Designing a nanobody against an RloB family protein

The target is an RloB family protein from Roseofilum, and the sequence used here may be just one domain of it. The site spans helices, strands and loops, mixing charged side chains with nonpolar patches.

Target sequence: MARKGKSENNLKRKKGDRKPKDYFLIVVEGKTEDQYFQSLKEELQLVTTKIEVVAASGGKSGDARKVVQEGKRLQEKEKPDRLYCVFDGDRLEFDEACKMTKDDEPIFSIPCFDLWFLLHFEYTSSPLTSEQVCDKVDRIFKKQEILKPNESYEKEKGRDYYTCLRTEQERAIKGAKRLMKEQEENDSNNPLTRVHLLVEELKKVNRR

Starting nanobody: EVQLVESGGGLVQAGGSLRLSCVASGIILSEYTMAWYRQPPGNERDWVATIVAGLIFYADSVKGRFTVSRDNAKNTLYLQMNSLEPEDTATYYCWDTWNRIWGQGTLVTVSS

Here is the predicted structure of the unmutated complex.
């Protein structure tokens, strides 16, 4: 039986102290996530990380399975070392999408990805709708002067918020970890985000 | 160093029950996605169940018969298997999906 994979190829690695970086494939649902991870990728200089956006079929109520289906399709074609599917917990078929990931990590946020932005400035553990999360983000982004008073977060989704949030990233990571622990103790899943795990993983790859 | 050690396998008659344990060291189980897989003799590993952030998902073939639980004080993941069938015969593995670490497995044999 032939041993396949990375270890055989790694024994032939060139000199110069540099190890090959893992190929990460991140599949996201919308422009908000896409812009965020693109900017994170650029800051960390992750040349072997790819972010792919799944085209929504013309509406707000996406099927979370579509993100995982596209991720699995690209995984078969491109054979990344890691596949991460990023999707919202308020989507149709969320449970089935989670089951479909099997050996890959679902990077979900309940109710939605915008919770990750909120956690940069405000901790919350009471159940929220996606609209309530976005209203809170609108309020706090105005307070932080990330949005002007006459702008609205809802109309400004997809803007590059990474740079504005960067200095508070560790606060968001700590908040997400605290939230994950608290929700397990309360047998609850709203709110909850796993985005901090992906962010930390990408930072580990950079540290080689 | 992350290690996962499964135990609790054995020979059981159809209709019987077993409880498998997976003791982890080097990680805190509640922070990571953990899964149970099984490998029937001569076949590939099949997904059985996943626990992620307190959410538990099961393969259709085991839903209603198998239950995942976790004891955080003992850093141990459990698989309670009820109403066992000969088709459940396999080596069962605990899997840390995030770190990509397998345990060594524990054999379950279900006899008619």
């Amino acid at each position: 039986m032939a041993r396949k994979g990375k270890s055989e190829n790694n024994l032939k690695r060139k000199k110069g102290d540099r190890k090959p970086k893992d190929y990460f494939l991140i599949v996201v649902e919308g422009k908000t996530e896409d812009q965020y991870f693109q900017s994170l990728k650029e800051e960390l200089q992750l040349v072997t990380t790819k972010i792919e956006v799944v085209a929504a079929s013309g509406g707000k109520s996406g099927d979370a399975r579509k993100v995982v289906q596209e991720g699995k399709r690209l995984q078969e074609k491109e054979k990344p070392d890691r596949l991460y599917c990023v999707f919202d917990g308020d989507r149709l078929e969320f449970d089935e999408a989670c089951k479909m990931t099997k050996d890959d990590e679902p990077i979900f946020s309940i109710p939605c990805f915008d919770l990750w932005f909120l956690l940069h400035f405000e901790y919350t553990s009471s159940p929220l709708t996606s609209e309530q999360v976005c209203d809170k983000v609108d309020r706090i982004f105005k307070k932080q002067e990330i949005l002007k008073p006459n702008e609205s977060y809802e109309k400004e989704k997809g803007r590059d918020y990474y740079t504005c949030l960067r200095t508070e990233q560790e606060r968001a990571i700590k908040g997400a970890k605290r939230l994950m622990k608290e929700q397990e103790e309360n047998d609850s899943n709203n709110p909850l985000t796993r985005v901090h795990l992906l962010v930390e993983e990408l930072k580990k790859v950079n540290r080689r | 160093e992350v290690q996962l050690v499964e135990s609790g396998g054995g020979l059981v008659q159809a209709g019987g029950s077993l409880r498998l344990s997976c003791v982890a060291s080097g990680i805190i189980l509640s922070e990571y996605t953990m899964a149970w897989y099984r490998q029937p003799p001569g076949n590939e590993r099949d997904w059985v169940a996943t626990i992620v952030a307190g959410l538990i998902f099961y393969a259709d073939s085991v839903k209603g018969r198998f239950t995942v639980s976790r004891d955080n004080a003992k850093n141990t993941l459990y698989l309670q298997m009820n109403s066992l069938e000969p088709e459940d015969t396999a080596t069962y593995y605990c899997w840390d999906t995030w770190n990509r670490i397998w345990g060594q497995g524990t054999l379950v044999t279900v006899s008619s």

On the target, an acidic loop at Asp103 to Glu105 adjoins a surface formed by Pro106, Phe108, Leu192 and Arg194. Helices bearing Lys99 and Glu184 complete the site. Numbering runs sequentially along each chain and follows no antibody scheme. All structures and binding outcomes here are computed, not measured. Each variant is built from, and compared with, the best design so far, called the reference.

1. Q: What happens with aspartate in place of Ala53 and lysine in place of Tyr58, both in the binder's CDR2? A: Predicted binding is sharply reduced. In the reference, Ala53 rests against target Leu192 and Tyr58 grazes target Lys99. The variant cannot be placed reliably on the target, so no new contacts explain the result. A charge beside nonpolar Leu192 may be costly, but neither substitution is tested alone.

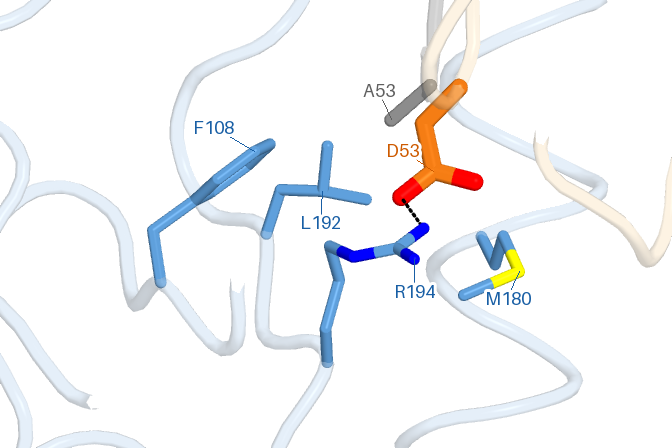
Aspartate in place of Ala53 near target Phe108, Leu192 and Arg194, with the old side chain gray, the new one orange and target residues blue. Throughout, dashed lines are the polar contacts of just the one model drawn; the description keeps to bonds found in a majority of the models.

2. Q: What does arginine in place of Gly54 do in CDR2? A: The modelled interaction gets stronger, and this variant becomes the reference. Glycine has no lasting contact, whereas arginine forms salt bridges with target Glu184 and Asp187, and its backbone hydrogen-bonds to target Asn189. The gain probably comes from engaging a polar, acidic patch that glycine leaves unused.

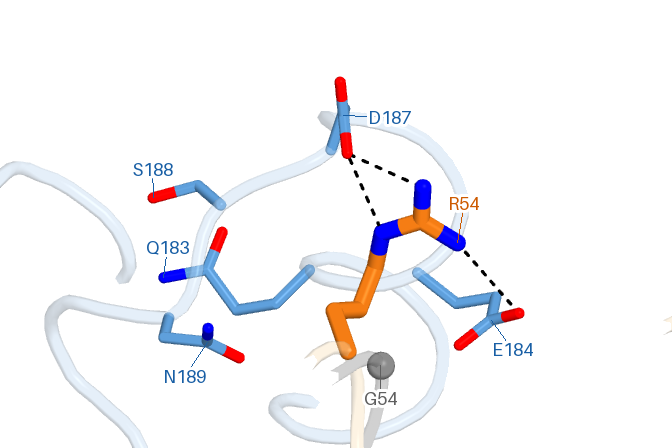
Arginine in place of Gly54, with target Glu184, Asp187 and Asn189.

3. Q: How about alanine in place of Glu31 and serine in place of Thr33 in CDR1, plus asparagine in place of Phe57 in CDR2? A: This is expected to be a much weaker binder. Position 31 stays peripheral. Ser33 keeps the hydrogen bond to target Glu105 but loses the one to Arg194. Phe57 lies across target Asp95, Cys98 and Lys99, while the smaller asparagine reaches only Lys99. The binder also shifts, and its Arg54 parts from target Glu184 and Asn189, so several losses may contribute.

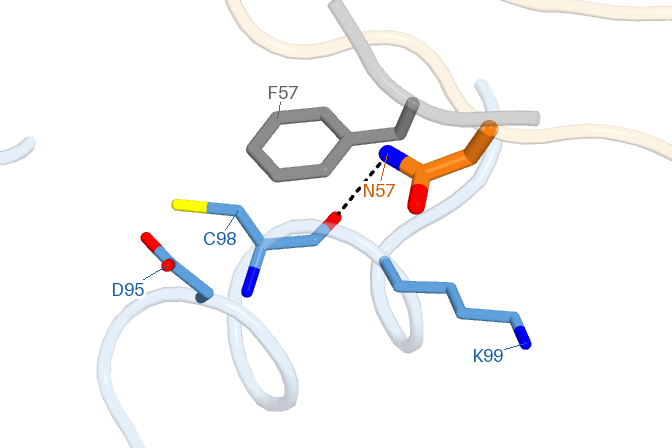
Asparagine in place of Phe57, with target Asp95, Cys98 and Lys99.

4. Q: What comes of valine in place of Ala53? A: Predicted binding is essentially unchanged, and the reference stays. Alanine only brushes the target in this reference, while valine settles against target Phe108, Leu192 and Arg194. Binder Arg54 loses its backbone hydrogen bond to target Asn189, which may offset the added packing.

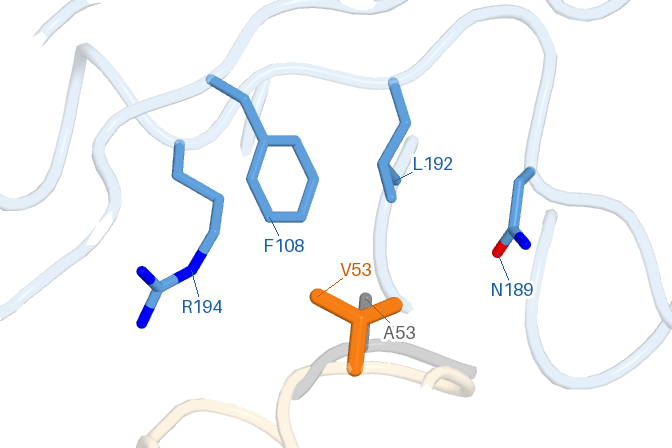
Valine in place of Ala53, with target Phe108, Leu192 and Arg194.

5. Q: What about glutamate in place of Tyr58, with asparagine in place of Trp98 in CDR3? A: The modelled interaction holds about level, and neither substitution is kept. Position 58 still just skims target Lys99. Asn98 retains a backbone hydrogen bond to target Glu105 but gives up tryptophan's broad contact, including Tyr84, Ile107, Leu197 and Glu201. Binder Tyr32 and Tyr37 pick up target Leu197 and Asp103, respectively, perhaps compensating for the missing rings.

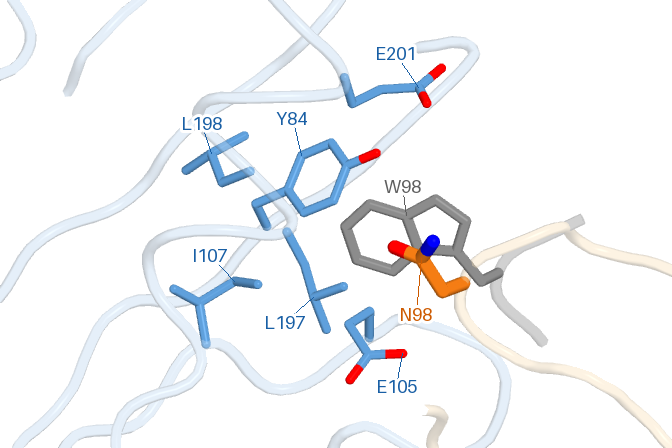
Asparagine in place of Trp98, with target Tyr84, Glu105, Ile107, Leu197 and Glu201.

6. Q: How does CDR3 respond to arginine in place of Thr97 and lysine in place of Arg100? A: The pair is predicted to diminish binding. Thr97 nestles against the target's acidic loop, and arginine there adds hydrogen bonds to target Thr101 and the backbone of Lys102 and Asp104. Lys100 stays against target Arg82 and bonds to the Asp103 backbone. These contacts look favorable and do not explain the decline.

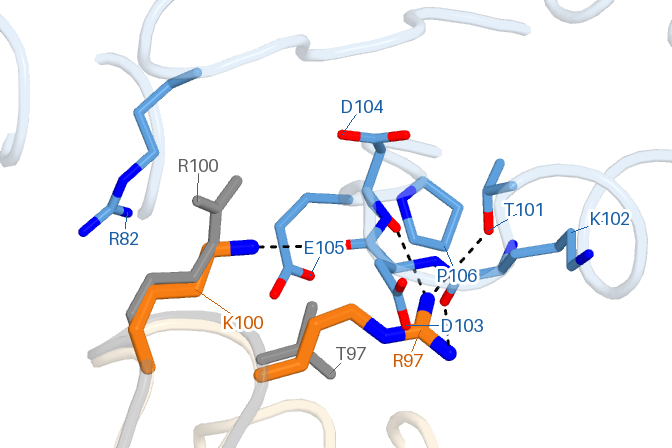
Arginine in place of Thr97 and lysine in place of Arg100, with target Arg82 and Thr101 through Pro106.

7. Q: What follows from tyrosine in place of Arg54 and aspartate in place of Thr97? A: The modelled interaction gets much weaker. Tyr54 trades arginine's salt bridges for contact with target Ile110, Asn189 and Leu192. Asp97 brings a negative charge close to target Asp103 and Glu105, where repulsion is likely. The salt bridge between binder Asp60 and target Lys99 also disappears.

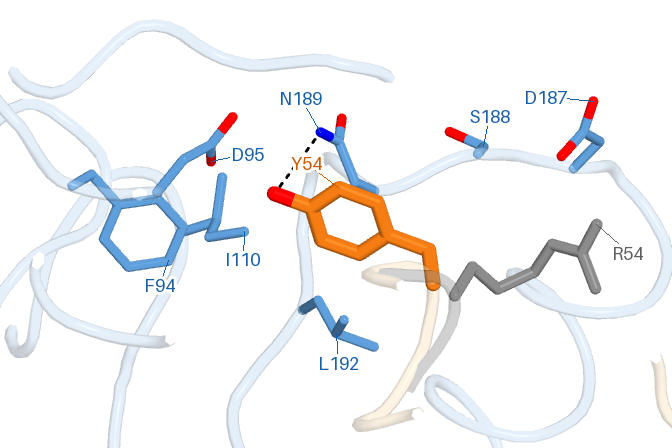
Tyrosine in place of Arg54, with target Ile110, Asp187, Asn189 and Leu192.

8. Q: What is the effect of isoleucine in place of Thr33, tyrosine in place of Phe57 and asparagine in place of Thr97? A: Predicted binding is greatly reduced. Ile33 touches target Pro106 and Arg194 but lacks the hydroxyl that bonds to Glu105 and Arg194. Tyr57 loses target Asp95, and Asn97 hydrogen-bonds to target Glu105 while covering less of that loop. Binder Asp60 again separates from target Lys99. Lost polar contacts may matter, though no single substitution can be blamed.

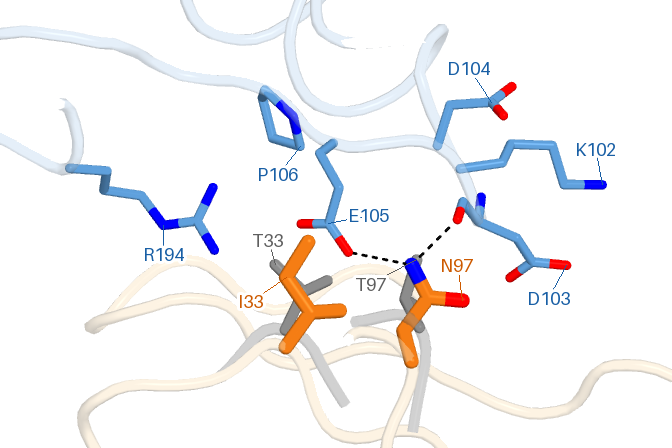
Asparagine in place of Thr97 and isoleucine in place of Thr33, with target Asp103, Glu105, Pro106 and Arg194.

9. Q: How does the binder fare with glutamine in place of Arg54, histidine in place of Leu55 and lysine in place of Thr97? A: It is expected to be a far weaker binder. The substitutions remove Arg54's charge, alter the residue facing the acidic loop, and put a polar ring where leucine meets target Phe94, Phe108 and Asn189. No dependable arrangement of the complex emerges, so the cause remains uncertain.

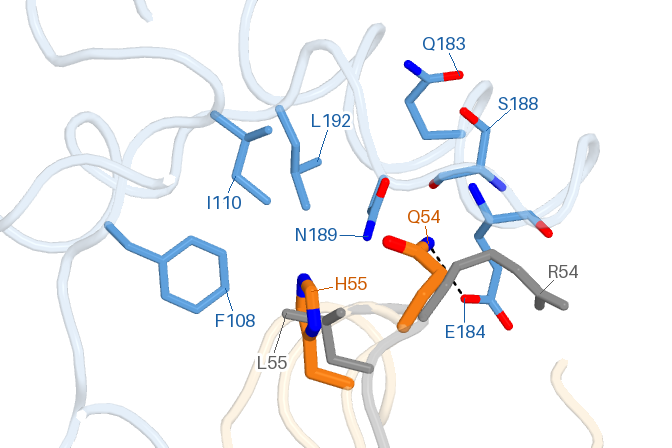
Glutamine in place of Arg54 and histidine in place of Leu55, with target Phe108, Glu184 and Asn189.

10. Q: What about threonine in place of Arg54, with asparagine in place of both Phe57 and Thr97? A: Together they are predicted to diminish binding severely. Thr54 hardly reaches the patch around target Glu184, and Asn57 loses target Asp95 and Cys98. Asn97 exchanges packing for hydrogen bonds to target Glu105 and the Asp103 backbone, while binder Trp98 loses its backbone bond to Glu105. The new bonds apparently cannot make up the difference.

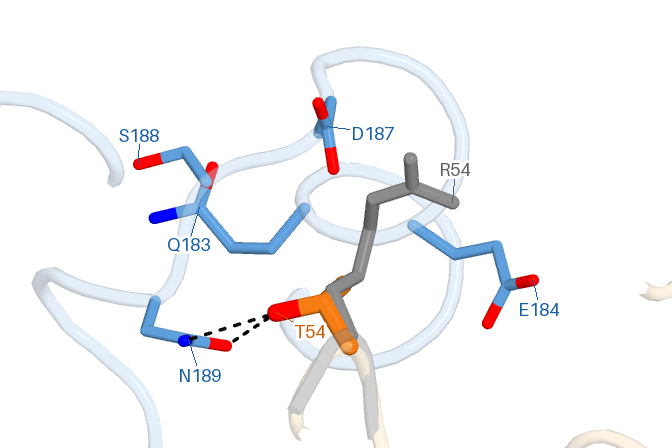
Threonine in place of Arg54, with target Gln183, Glu184, Asp187 and Asn189.

11. Q: What do phenylalanine in place of Val52 and leucine in place of Arg54 do in CDR2? A: The modelled interaction becomes far weaker. Phe52 keeps target Phe108 and gains Pro106 but loses Arg194. Leu54 still lies against target Glu184 and Asp187, yet its side chain offers them neither charge nor hydrogen bonds. That mismatch, the ring's bulk, or both could be responsible.

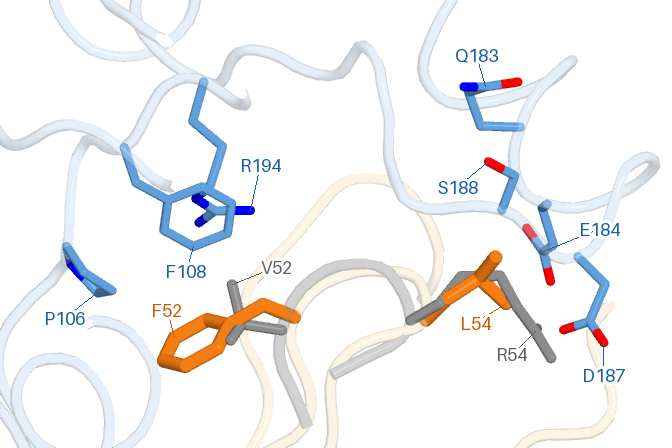
Leucine in place of Arg54 and phenylalanine in place of Val52, with target Pro106, Phe108, Glu184 and Asp187.

12. Q: What happens with alanine in place of Val52, leucine in place of Phe57 and phenylalanine in place of Arg100? A: Predicted binding is heavily reduced. In the reference, Val52 meets target Phe108 and Arg194, Phe57 covers the target's Lys99 helix, and Arg100 sits against target Arg82 despite their like charges. Smaller side chains at 52 and 57 may leave gaps, but the variant's placement is too uncertain to tell.

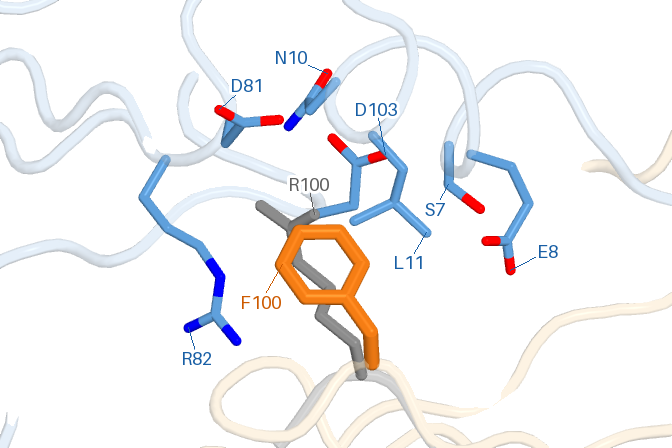
Phenylalanine in place of Arg100, overlaid on the reference pose, with target Asp81, Arg82 and Asp103.

13. Q: How does asparagine in place of Ala53 compare? A: Predicted binding stays about the same, and the reference stands. Where alanine makes only glancing contact, asparagine leans on target Leu192 and hydrogen-bonds to Arg194. Binder Arg54 and Trp98 lose their backbone bonds to target Asn189 and Glu105, respectively, so gains and losses may cancel.

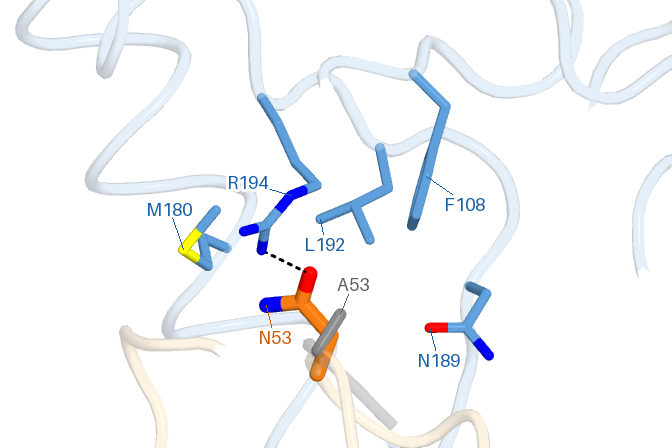
Asparagine in place of Ala53, with target Asn189, Leu192 and Arg194.

14. Q: What results from isoleucine in place of Val52 and threonine in place of Trp98? A: The pair is predicted to boost binding, and both enter the reference. Ile52 keeps target Phe108 and Arg194 while also reaching Pro106. Thr98 sheds most of tryptophan's packing but touches target Leu197 and hydrogen-bonds to Glu105. Elsewhere, binder Arg54 loses its bond to target Asn189, and binder Thr97 leaves target Asp103. A snugger fit at 52 or the polar side chain at 98 could supply the gain.

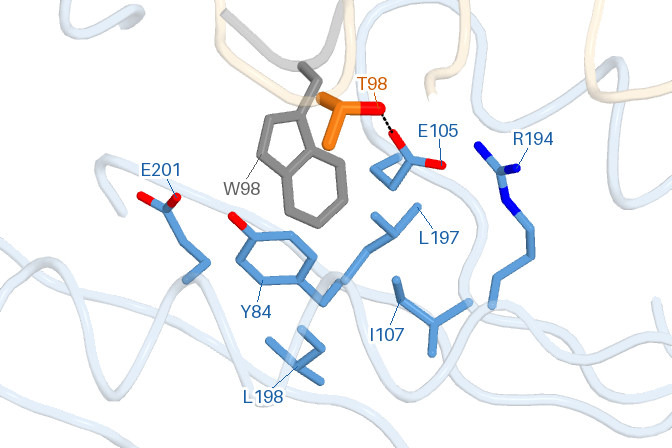
Threonine in place of Trp98, with target Tyr84, Glu105, Leu197 and Glu201.

15. Q: What does threonine in place of Ile56 do in CDR2? A: The modelled interaction is about as strong as before, and the substitution is not kept. The binder shifts, but neither residue holds a consistent contact with the target, which may explain the indifference.

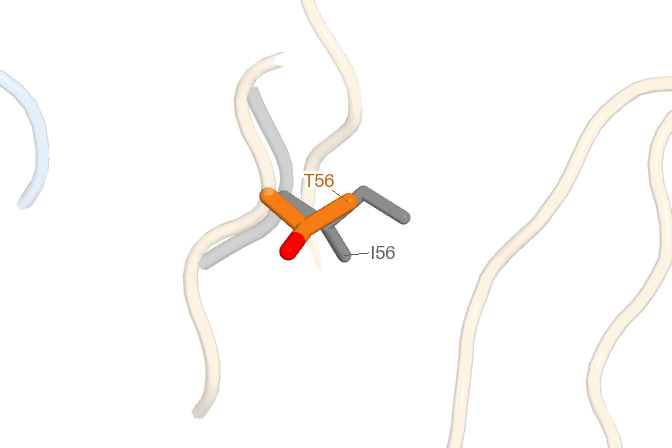
Threonine in place of Ile56, with no target residue near enough to draw.

16. Q: What comes of isoleucine in place of Met34, valine in place of Ala53 and asparagine in place of Arg54? A: Predicted binding is improved, and this variant becomes the reference. Position 34, in CDR1, has no stable target contact either way. Val53 turns alanine's light touch into packing against target Met180, Glu184 and Leu192. Asn54 gives up the salt bridge to target Asp187 but hydrogen-bonds to the backbone of Gln183 and Glu184, suggesting that a neutral polar group can serve here. Binder Glu31 also gains target Met180, and binder Arg100 pairs with target Asp104. Valine alone makes little difference in variant 4, so the credit stays with the combination.

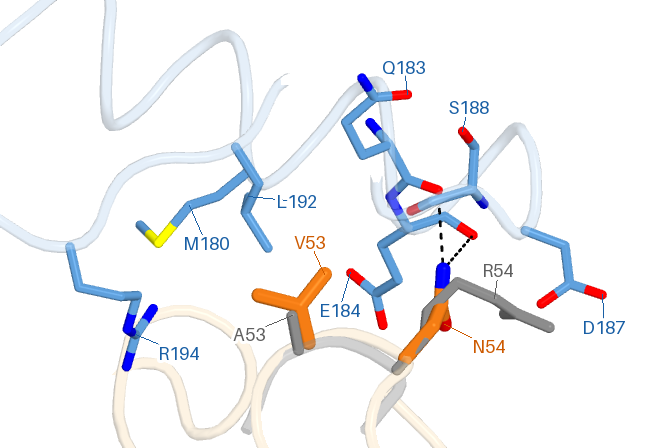
Asparagine in place of Arg54 and valine in place of Ala53, with target Met180, Gln183, Glu184 and Leu192.

Variant 16 is the best design overall, carrying Ile34, Ile52, Val53, Asn54 and Thr98. It is expected to be a much stronger binder than the starting nanobody, and its interface is modelled with confidence.

Final sequence: EVQLVESGGGLVQAGGSLRLSCVASGIILSEYTIAWYRQPPGNERDWVATIIVNLIFYADSVKGRFTVSRDNAKNTLYLQMNSLEPEDTATYYCWDTTNRIWGQGTLVTVSS

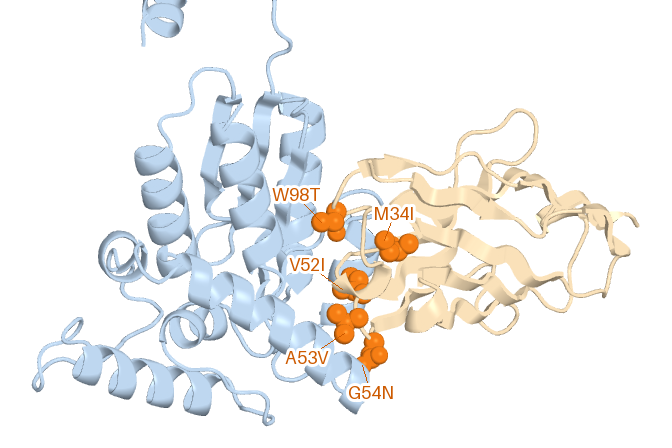
The final complex, with the target pale blue, the binder pale orange and side chains that differ from the start as orange spheres.

Against this target, the predictions favor a largely nonpolar CDR2 face with a polar residue at 54. Binder Ile52 and Val53 supply medium-sized, branched side chains for the target surface around Pro106, Phe108 and Leu192. Binder Leu55 meets target Phe94 and Phe108, and binder Phe57 spreads its ring along the Lys99 helix. At 54, the favored designs engage the target's Glu184 region through arginine's salt bridges or asparagine's hydrogen bonds.

Around the target's acidic loop, the predictions favor compact threonines: binder Thr33 linking target Glu105 and Arg194, binder Thr97 lying against the loop, and binder Thr98 bonding to Glu105, with no need for a large ring. Binder positions 56 and 58 appear to contribute little directly.

The predictions argue against replacing binder Thr33, Phe57 or Thr97, even with a charge at 97 that looks complementary. They also disfavor aspartate at 53, alanine or phenylalanine at 52, and tyrosine, glutamine, threonine or leucine at 54. All these cautions come from combined substitutions, so each is provisional for any single residue.